Scientist: The target is a glutaredoxin domain-containing protein from Hymenobacteraceae, possibly just one domain of it, and the binder is a nanobody.

Target: MPAKSILYGADWCKKTIAIQGYFEERDLDFHYIDVEKSEEAMQAIKDMNRGRVRFPMVVIGEGTPMKNPSPEELDTALEEKG

Starting binder: EVQLLESGGGEVQPGGSLRLSCAASGFTVSDNDMSWYRQAPGKQREWVSTIDSDGDTYYAESVKGRFTISRDNAKNTLYLQMSSLRAEDTAVYYCAKIERDDDGSYTANVSWGQGTLVTVKP

Computed backbone of the complex, before any changes:
Amino acid sequence: MPAKSILYGADWCKKTIAIQGYFEERDLDFHYIDVEKSEEAMQAIKDMNRGRVRFPMVVIGEGTPMKNPSPEELDTALEEKG
Amino acid sequence: EVQLLESGGGEVQPGGSLRLSCAASGFTVSDNDMSWYRQAPGKQREWVSTIDSDGDTYYAESVKGRFTISRDNAKNTLYLQMSSLRAEDTAVYYCAKIERDDDGSYTANVSWGQGTLVTVKP
């Protein structure tokens, strides 16, 4: 089973848009969470970053959250998960 | 000290237009990512539009084609031109300066103005 990918970001964020493009170009499933529409999502990002809000953030499976990962970092993480 | 002062709100009929202004001090508007947010009674604040430091513009789907974000560097002022206004646009509109970290990640350290009320009434 492929690992579930979650992207935390904002609609106006160029880096978020680039990561969405990464998944879409490769026909990879991912779940986008808009951090500006959910206090729960905002708290999740704080928990990932020792109380600091940072985005975009990507979580692949149960792996360590990645802050603004490059395509190469995403390639590596997806290979490790599956 | 960062200060943001919104103005230009008022009552308008459906289909009408208003231009909101946000006079900024303590920083340069054109060097920063600037946004408009709004909050209707009983609802959470929602994002409306952003103009980034490169001058690229972004809009929430509910306002695309009706609202235009812009700035005037000489006046250090952010604008939101609203047209084809609807009852659902009634809200307090807030100007915001979006903060970035050293690595270019965005943070939620946003400086807010006090807001300006827009009421769309038939």
């Amino acid at each position: 089973m492929p690992a579930k990918s979650i992207l935390y970001g904002a609609d106006w964020c160029k880096k978020t848009i680039a990561i969405q493009g990464y998944f879409e170009e490769r026909d990879l499933d991912f779940h986008y969470i808009d951090v500006e529409k959910s206090e729960e999502a905002m708290q999740a990002i704080k928990d990932m970053n020792r109380g600091r809000v940072r985005f975009p953030m990507v979580v692949i499976g149960e792996g360590t959250p990645m802050k603004n990962p490059s395509p190469e970092e995403l390639d590596t993480a997806l290979e490790e998960k599956g | 000290e960062v200060q943001l002062l919104e103005s230009g709100g008022g009552e308008v009929q459906p289909g009408g237009s208003l231009r909101l202004s946000c006079a900024a001090s303590g920083f340069t508007v054109s060097d920063n990512d600037m946004s408009w947010y709004r909050q209707a009674p009983g609802k959470q604040r929602e994002w409306v539009s952003t103009i980034d430091s490169d001058g690229d513009t972004y809009y929430a789907e509910s306002v695309k084609g009706r609202f235009t974000i812009s700035r005037d560097n000489a006046k250090n002022t952010l604008y939101l031109q609203m047209s084809s206004l609807r009852a659902e646009d009634t809200a307090v509109y807030y100007c915001a300066k979006i903060e970035r970290d050293d690595d270019g990640s965005y943070t939620a350290n946003v400086s807010w103005g006090q807001g300006t009320l827009v009421t769309v009434k038939p």

What is the site like?

Colleague: It combines the target's loop residues D11, W12, C13, V53, R54, F55, K67 and N68 with its helical residues K14, K15, I17, E36 and E39. Numbering is sequential along each chain, with no antibody scheme. Every structure and binding outcome here is computed, not measured.

Scientist: Take A108→G, in the binder's CDR3 loop. Is binding up, down or flat?

Colleague: Flat, by prediction. Neither the starting design nor this mutant can be placed reliably on the target, so there are no contacts to compare. The start remains our baseline, the best design so far.

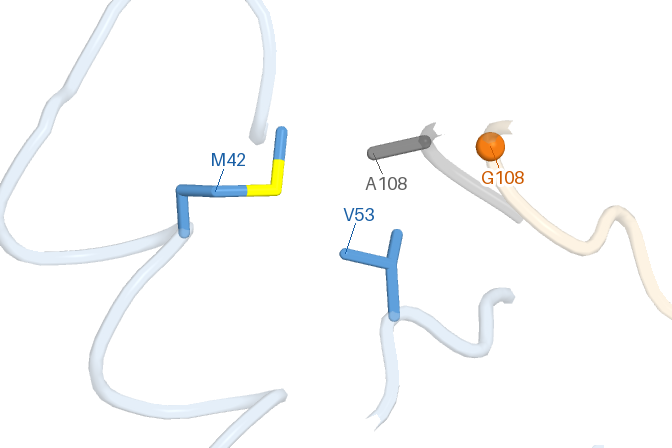
A108→G is shown with target M42 and V53, with the old side chain gray, the new one orange and target residues blue. In every panel, a dashed line is a polar contact in that particular model; only those that persist from model to model count as bonds in the text.

Scientist: Imagine changing only Y106→V, where the CDR3 tyrosine has no defined contacts. How would affinity compare?

Colleague: Predicted affinity is higher, and this becomes the baseline. A clear pose emerges, with V106 against target W12 and F55 and its backbone hydrogen-bonded to that of F55. The compact valine probably lets the backbones approach.

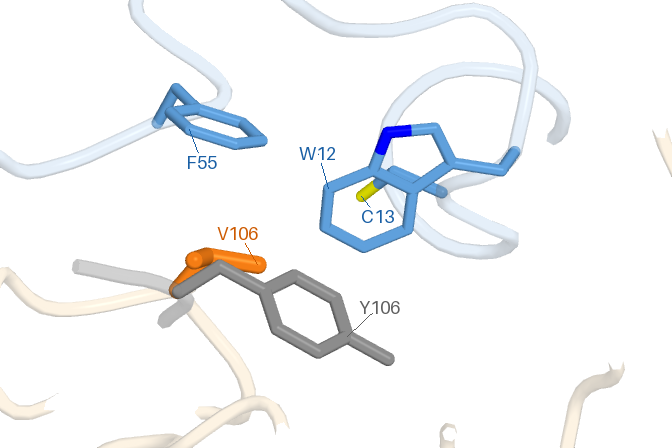
Y106→V is shown with target W12, C13 and F55.

Scientist: Does V106→L, replacing that valine against target W12 and F55, retain less affinity?

Colleague: Yes, far less is predicted, and the pose becomes uncertain. Leucine is also hydrophobic, but it is longer and branches farther out, which may fit poorly against those rings.

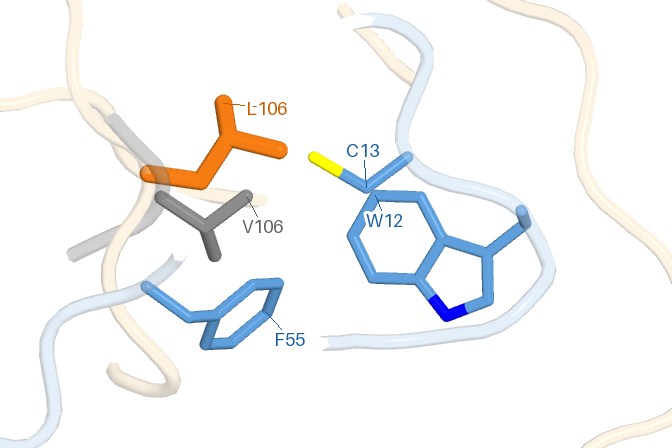
V106→L is shown with target W12, C13 and F55.

Scientist: In CDR2, Y58 rests on target W12. What happens to binding with Y58→W?

Colleague: It is expected to stay put. W58 touches target W12 and K14, and binder A108 gains a backbone hydrogen bond to target V53. The added contacts bring no clear benefit, so tyrosine stays.

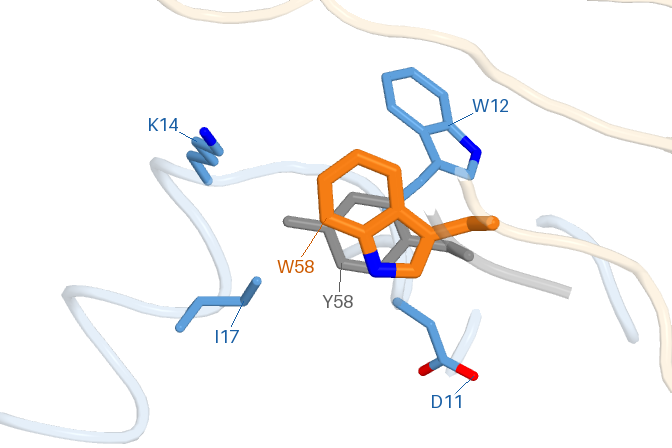
Y58→W is shown with target D11, W12, K14 and I17.

Scientist: CDR3's G104 grazes target K15 and N68. With G104→Y, does the binder hold on any differently?

Colleague: Yes, it is predicted to lose much of its hold, with no reliable placement. The loop may need glycine's small size or backbone freedom.

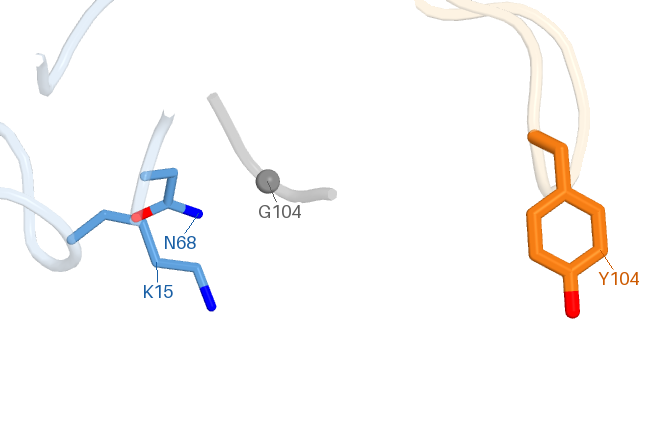
G104→Y is laid onto the earlier pose, with target K15 and N68.

Scientist: Binder Y58 contacts target W12, and binder A108 contacts target V53. Up, down or flat after Y58→I + A108→V?

Colleague: Down in the prediction, with no dependable pose. Losing the aromatic ring or crowding position 108 could be responsible, but the pair doesn't separate them.

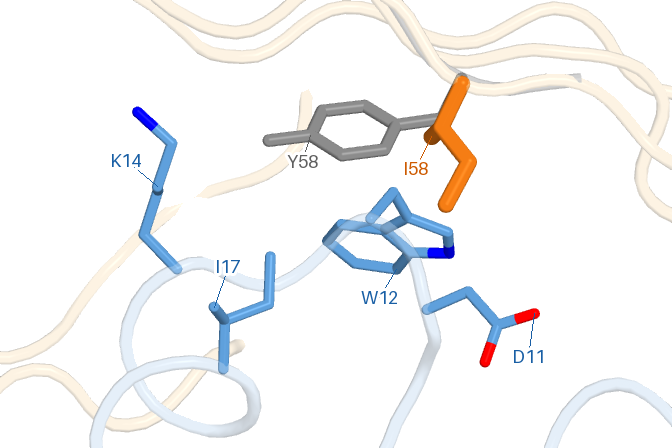
Y58→I is laid onto the earlier pose, with target D11, W12, K14 and I17.

Scientist: CDR3's S105 hydrogen-bonds to target R54. How would a version differing only by S105→D compare?

Colleague: It has lower computed affinity and an unresolved pose. An acid near arginine looks attractive, but the cost of partly burying its charge may outweigh the attraction.

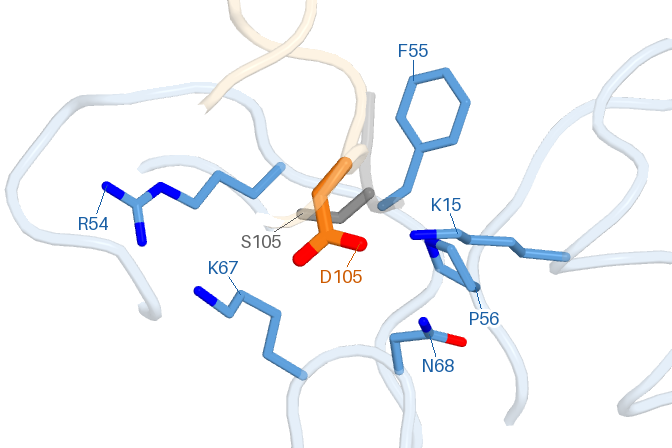
S105→D is shown with target R54, F55, K67 and N68.

Scientist: D56→K + S105→T replaces that serine and a CDR2 aspartate that forms a salt bridge with target K14. Does it retain less affinity?

Colleague: No, it is predicted to hold more, and both substitutions enter the baseline. K56 has no stable target contact, while T105 nestles against target R54, F55 and K67 and hydrogen-bonds to N68. Binder Y58 also reaches target D11. Threonine's methyl plausibly adds packing while the hydroxyl remains available, though neither substitution is tested alone.

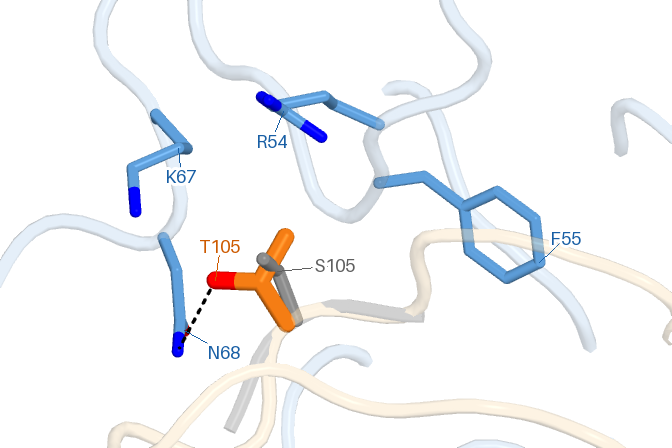
S105→T is shown with target R54, F55, K67 and N68.

Scientist: What happens if V106→Y puts tyrosine back in place of the valine on target W12 and F55?

Colleague: Predicted binding falls sharply, and the pose is no longer clear. Even in this baseline, the ring seems too bulky.

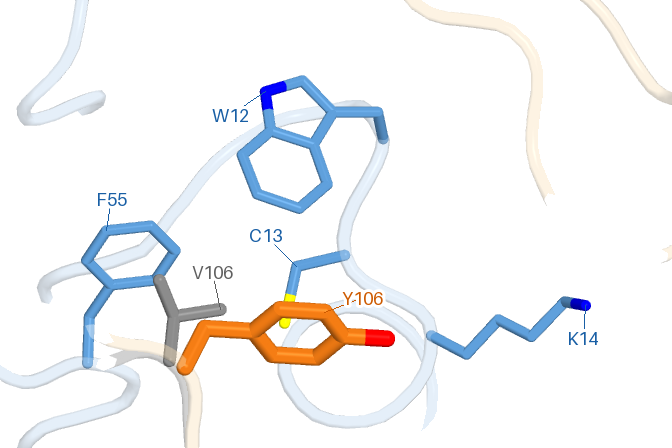
V106→Y is shown with target W12, C13, K14 and F55.

Scientist: Binder T105 touches target R54, F55, K67 and N68. Does T105→N change the hold?

Colleague: Yes, the modelled hold is far weaker. Asparagine still touches target F55 and hydrogen-bonds to the backbone of P56, but binder D101 and D103 lose their salt bridges to target K67. Threonine may help position the surrounding loop.

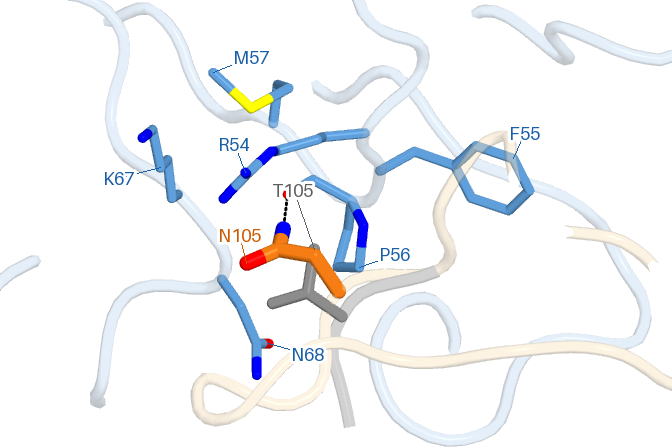
T105→N is shown with target R54, F55, P56, K67 and N68.

Scientist: CDR2's D54 forms a salt bridge with target K14. Up, down or flat for D54→P?

Colleague: Down, as computed. Proline makes no lasting contact, and binder D52 also loses its bridge to that lysine. Removing the charge and constraining the backbone probably disturb this acidic patch.

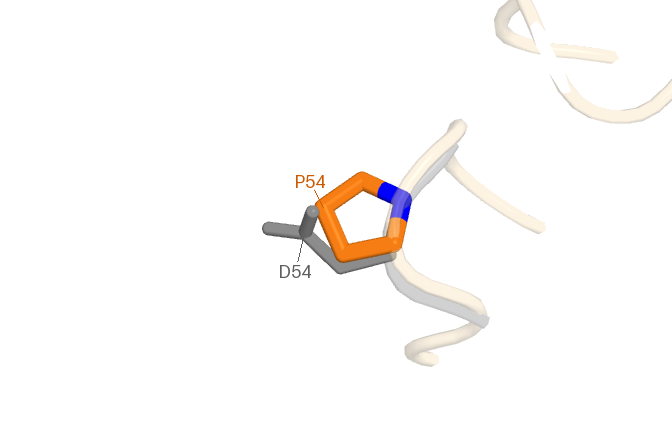
D54→P is shown with the old binder laid onto the new pose and no target residue close enough to draw.

Scientist: In CDR3, R100 brushes target W12 and C13, while G104 brushes target K15 and N68. How would R100→Y + G104→L compare?

Colleague: Expected affinity is much lower, with no trustworthy pose. That fits the earlier trouble with bulk at 104, although the tyrosine could contribute.

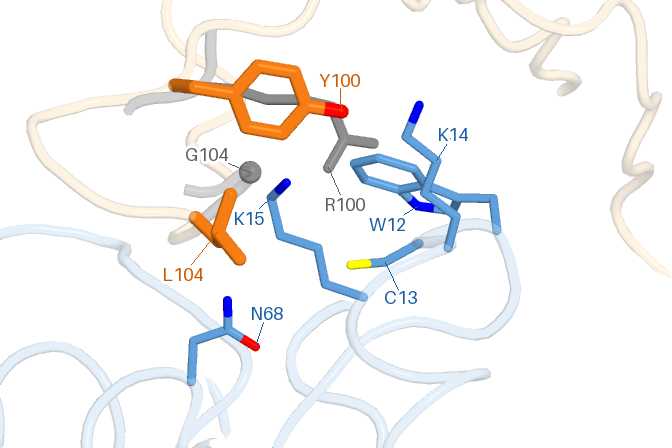
R100→Y + G104→L is shown with target W12, C13, K15 and N68.

Scientist: In the current baseline, A108 has no persistent target contact. Does A108→G retain less affinity here?

Colleague: No, more is predicted, so it joins the baseline. G108 makes a backbone hydrogen bond to the backbone of target V53, perhaps through added flexibility. The same substitution is neutral in the starting design, suggesting that it helps only once the loop is seated.

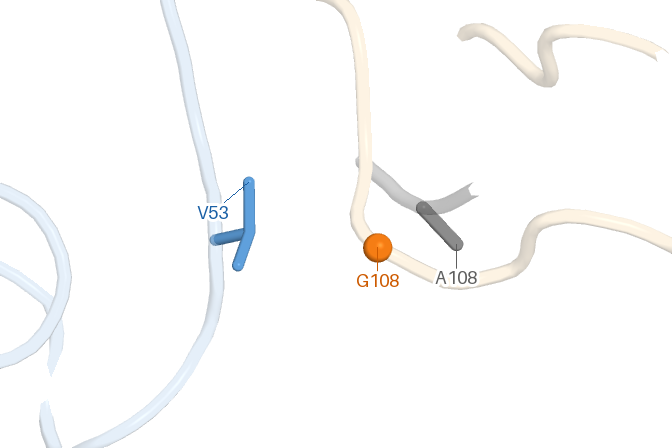
A108→G is shown with target V53.

Scientist: CDR1's D33 skims target W12, and CDR2's D52 forms a salt bridge with target K14. What happens with D33→P + D52→N?

Colleague: Binding is predicted to drop steeply. P33 has no consistent contact, and N52 trades the bridge for a hydrogen bond to the backbone of target W12. The lost charge, proline's rigidity or both may be the cause.

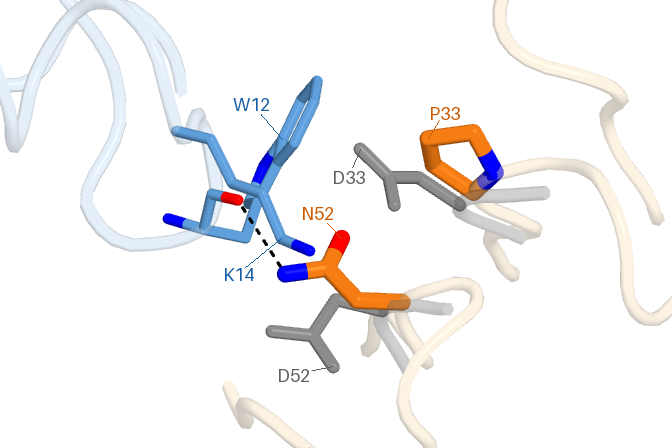
D33→P + D52→N is shown with target W12 and K14.

Scientist: Binder R100 now lightly touches target W12 through K15. Does R100→L alter the hold?

Colleague: Not really; the prediction is about the same, so arginine stays. Leucine makes no regular contact, while binder V106 gains packing against target C13. The arginine's glancing contacts seem dispensable.

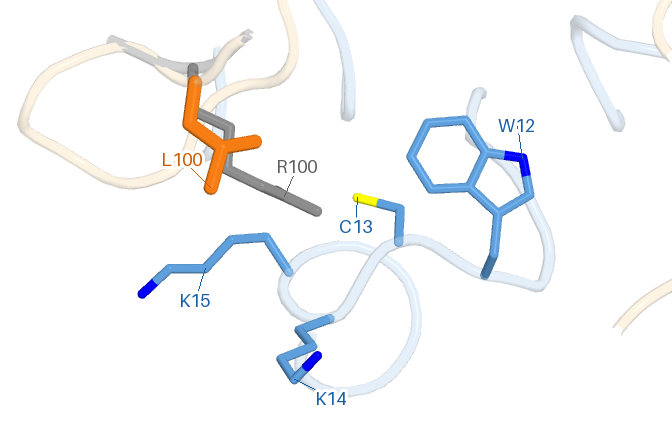
R100→L is shown with target W12, C13, K14 and K15.

Scientist: CDR2's T50 lies against target W12. Up, down or flat with T50→Y?

Colleague: Far down, by prediction. Tyrosine still meets that tryptophan, but binder Y58 loses target D11, and binder T105 loses its hydrogen bond to target N68. The larger ring may push the partners out of alignment.

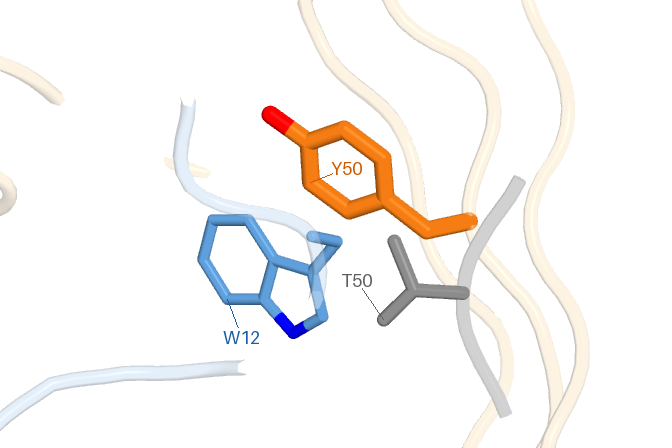
T50→Y is shown with target W12.

Scientist: Picture V106→I alone, at the valine contacting target W12 and F55. How would affinity compare?

Colleague: It is predicted to be lower. Isoleucine keeps the same packing partners and backbone bond, so the contacts don't explain the loss. Its extra carbon may strain a snug fit.

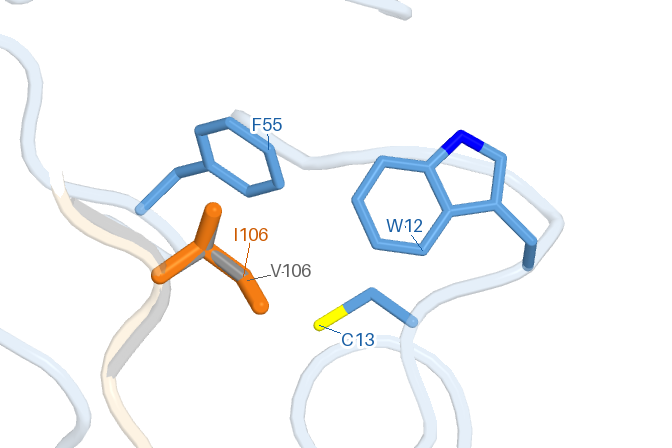
V106→I is shown with target W12, C13 and F55.

Scientist: D54→A + V106→W replaces that valine and an aspartate paired with target K14. Is less affinity retained?

Colleague: Yes, far less in the prediction, and the binder has no settled placement. Both positions fare worse with other replacements too, so lost charge and excess bulk may each contribute.

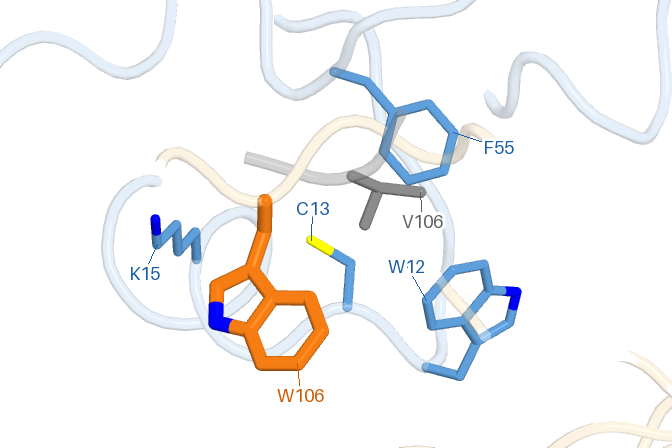
V106→W is shown with target W12, C13, K15 and F55.

Scientist: CDR3's V110 makes no sustained target contact. What happens with V110→F?

Colleague: Predicted binding goes up, making this the baseline. F110 only grazes target W12, but the binder's framework Q44 gains a hydrogen bond to target E39, and binder D52 gains packing against target K14. The benefit may be indirect, through how the nanobody sits.

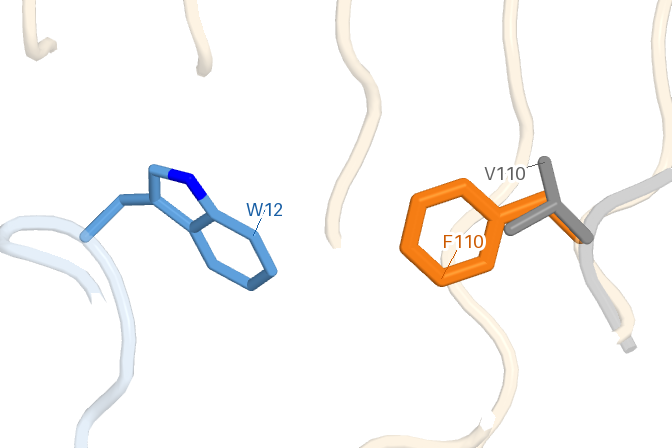
V110→F is shown with target W12.

Scientist: Which design is best overall?

Colleague: The one carrying D56→K + S105→T + Y106→V + A108→G + V110→F. It has a confidently modelled interface and far better predicted binding than the start.

Its sequence is: EVQLLESGGGEVQPGGSLRLSCAASGFTVSDNDMSWYRQAPGKQREWVSTIDSDGKTYYAESVKGRFTISRDNAKNTLYLQMSSLRAEDTAVYYCAKIERDDDGTVTGNFSWGQGTLVTVKP

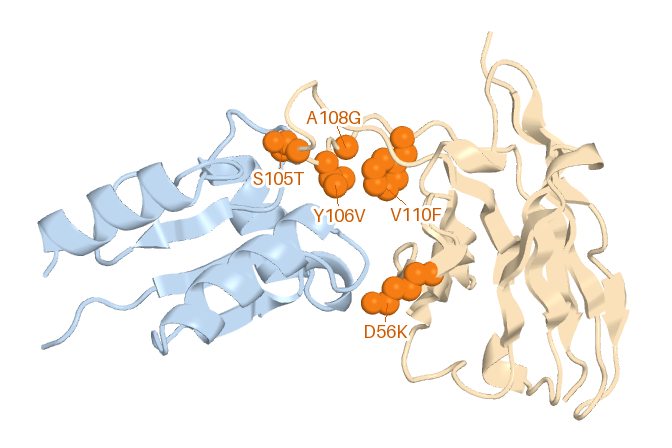
The final complex is shown with the target pale blue, the binder pale orange and side chains that differ from the start as orange spheres.

Scientist: So what does this target want from a binder?

Colleague: The predictions favor a close-fitting CDR3. That means threonine at 105 for packing and a hydrogen bond to target N68, valine at 106 against target W12 and F55, and glycine at 108, with the latter two bonding to the backbone of target F55 and V53 respectively. Phenylalanine is preferred to valine at 110.

In the model, binder W47, T50, Y58 and I98 also surround target W12. Acidic side chains suit the basic residues nearby: binder D52 and D54 meet target K14, D101 meets target R54 and K67, and D103 also meets K67. Framework Y37 and Q44 hydrogen-bond to target E36 and E39.

The predictions disfavor bulk at binder positions 50 and 104, every larger replacement tried for V106, aspartate or asparagine at 105, and proline at 54. They favor compact side chains that let the backbones meet, with the surrounding acidic contacts kept in place.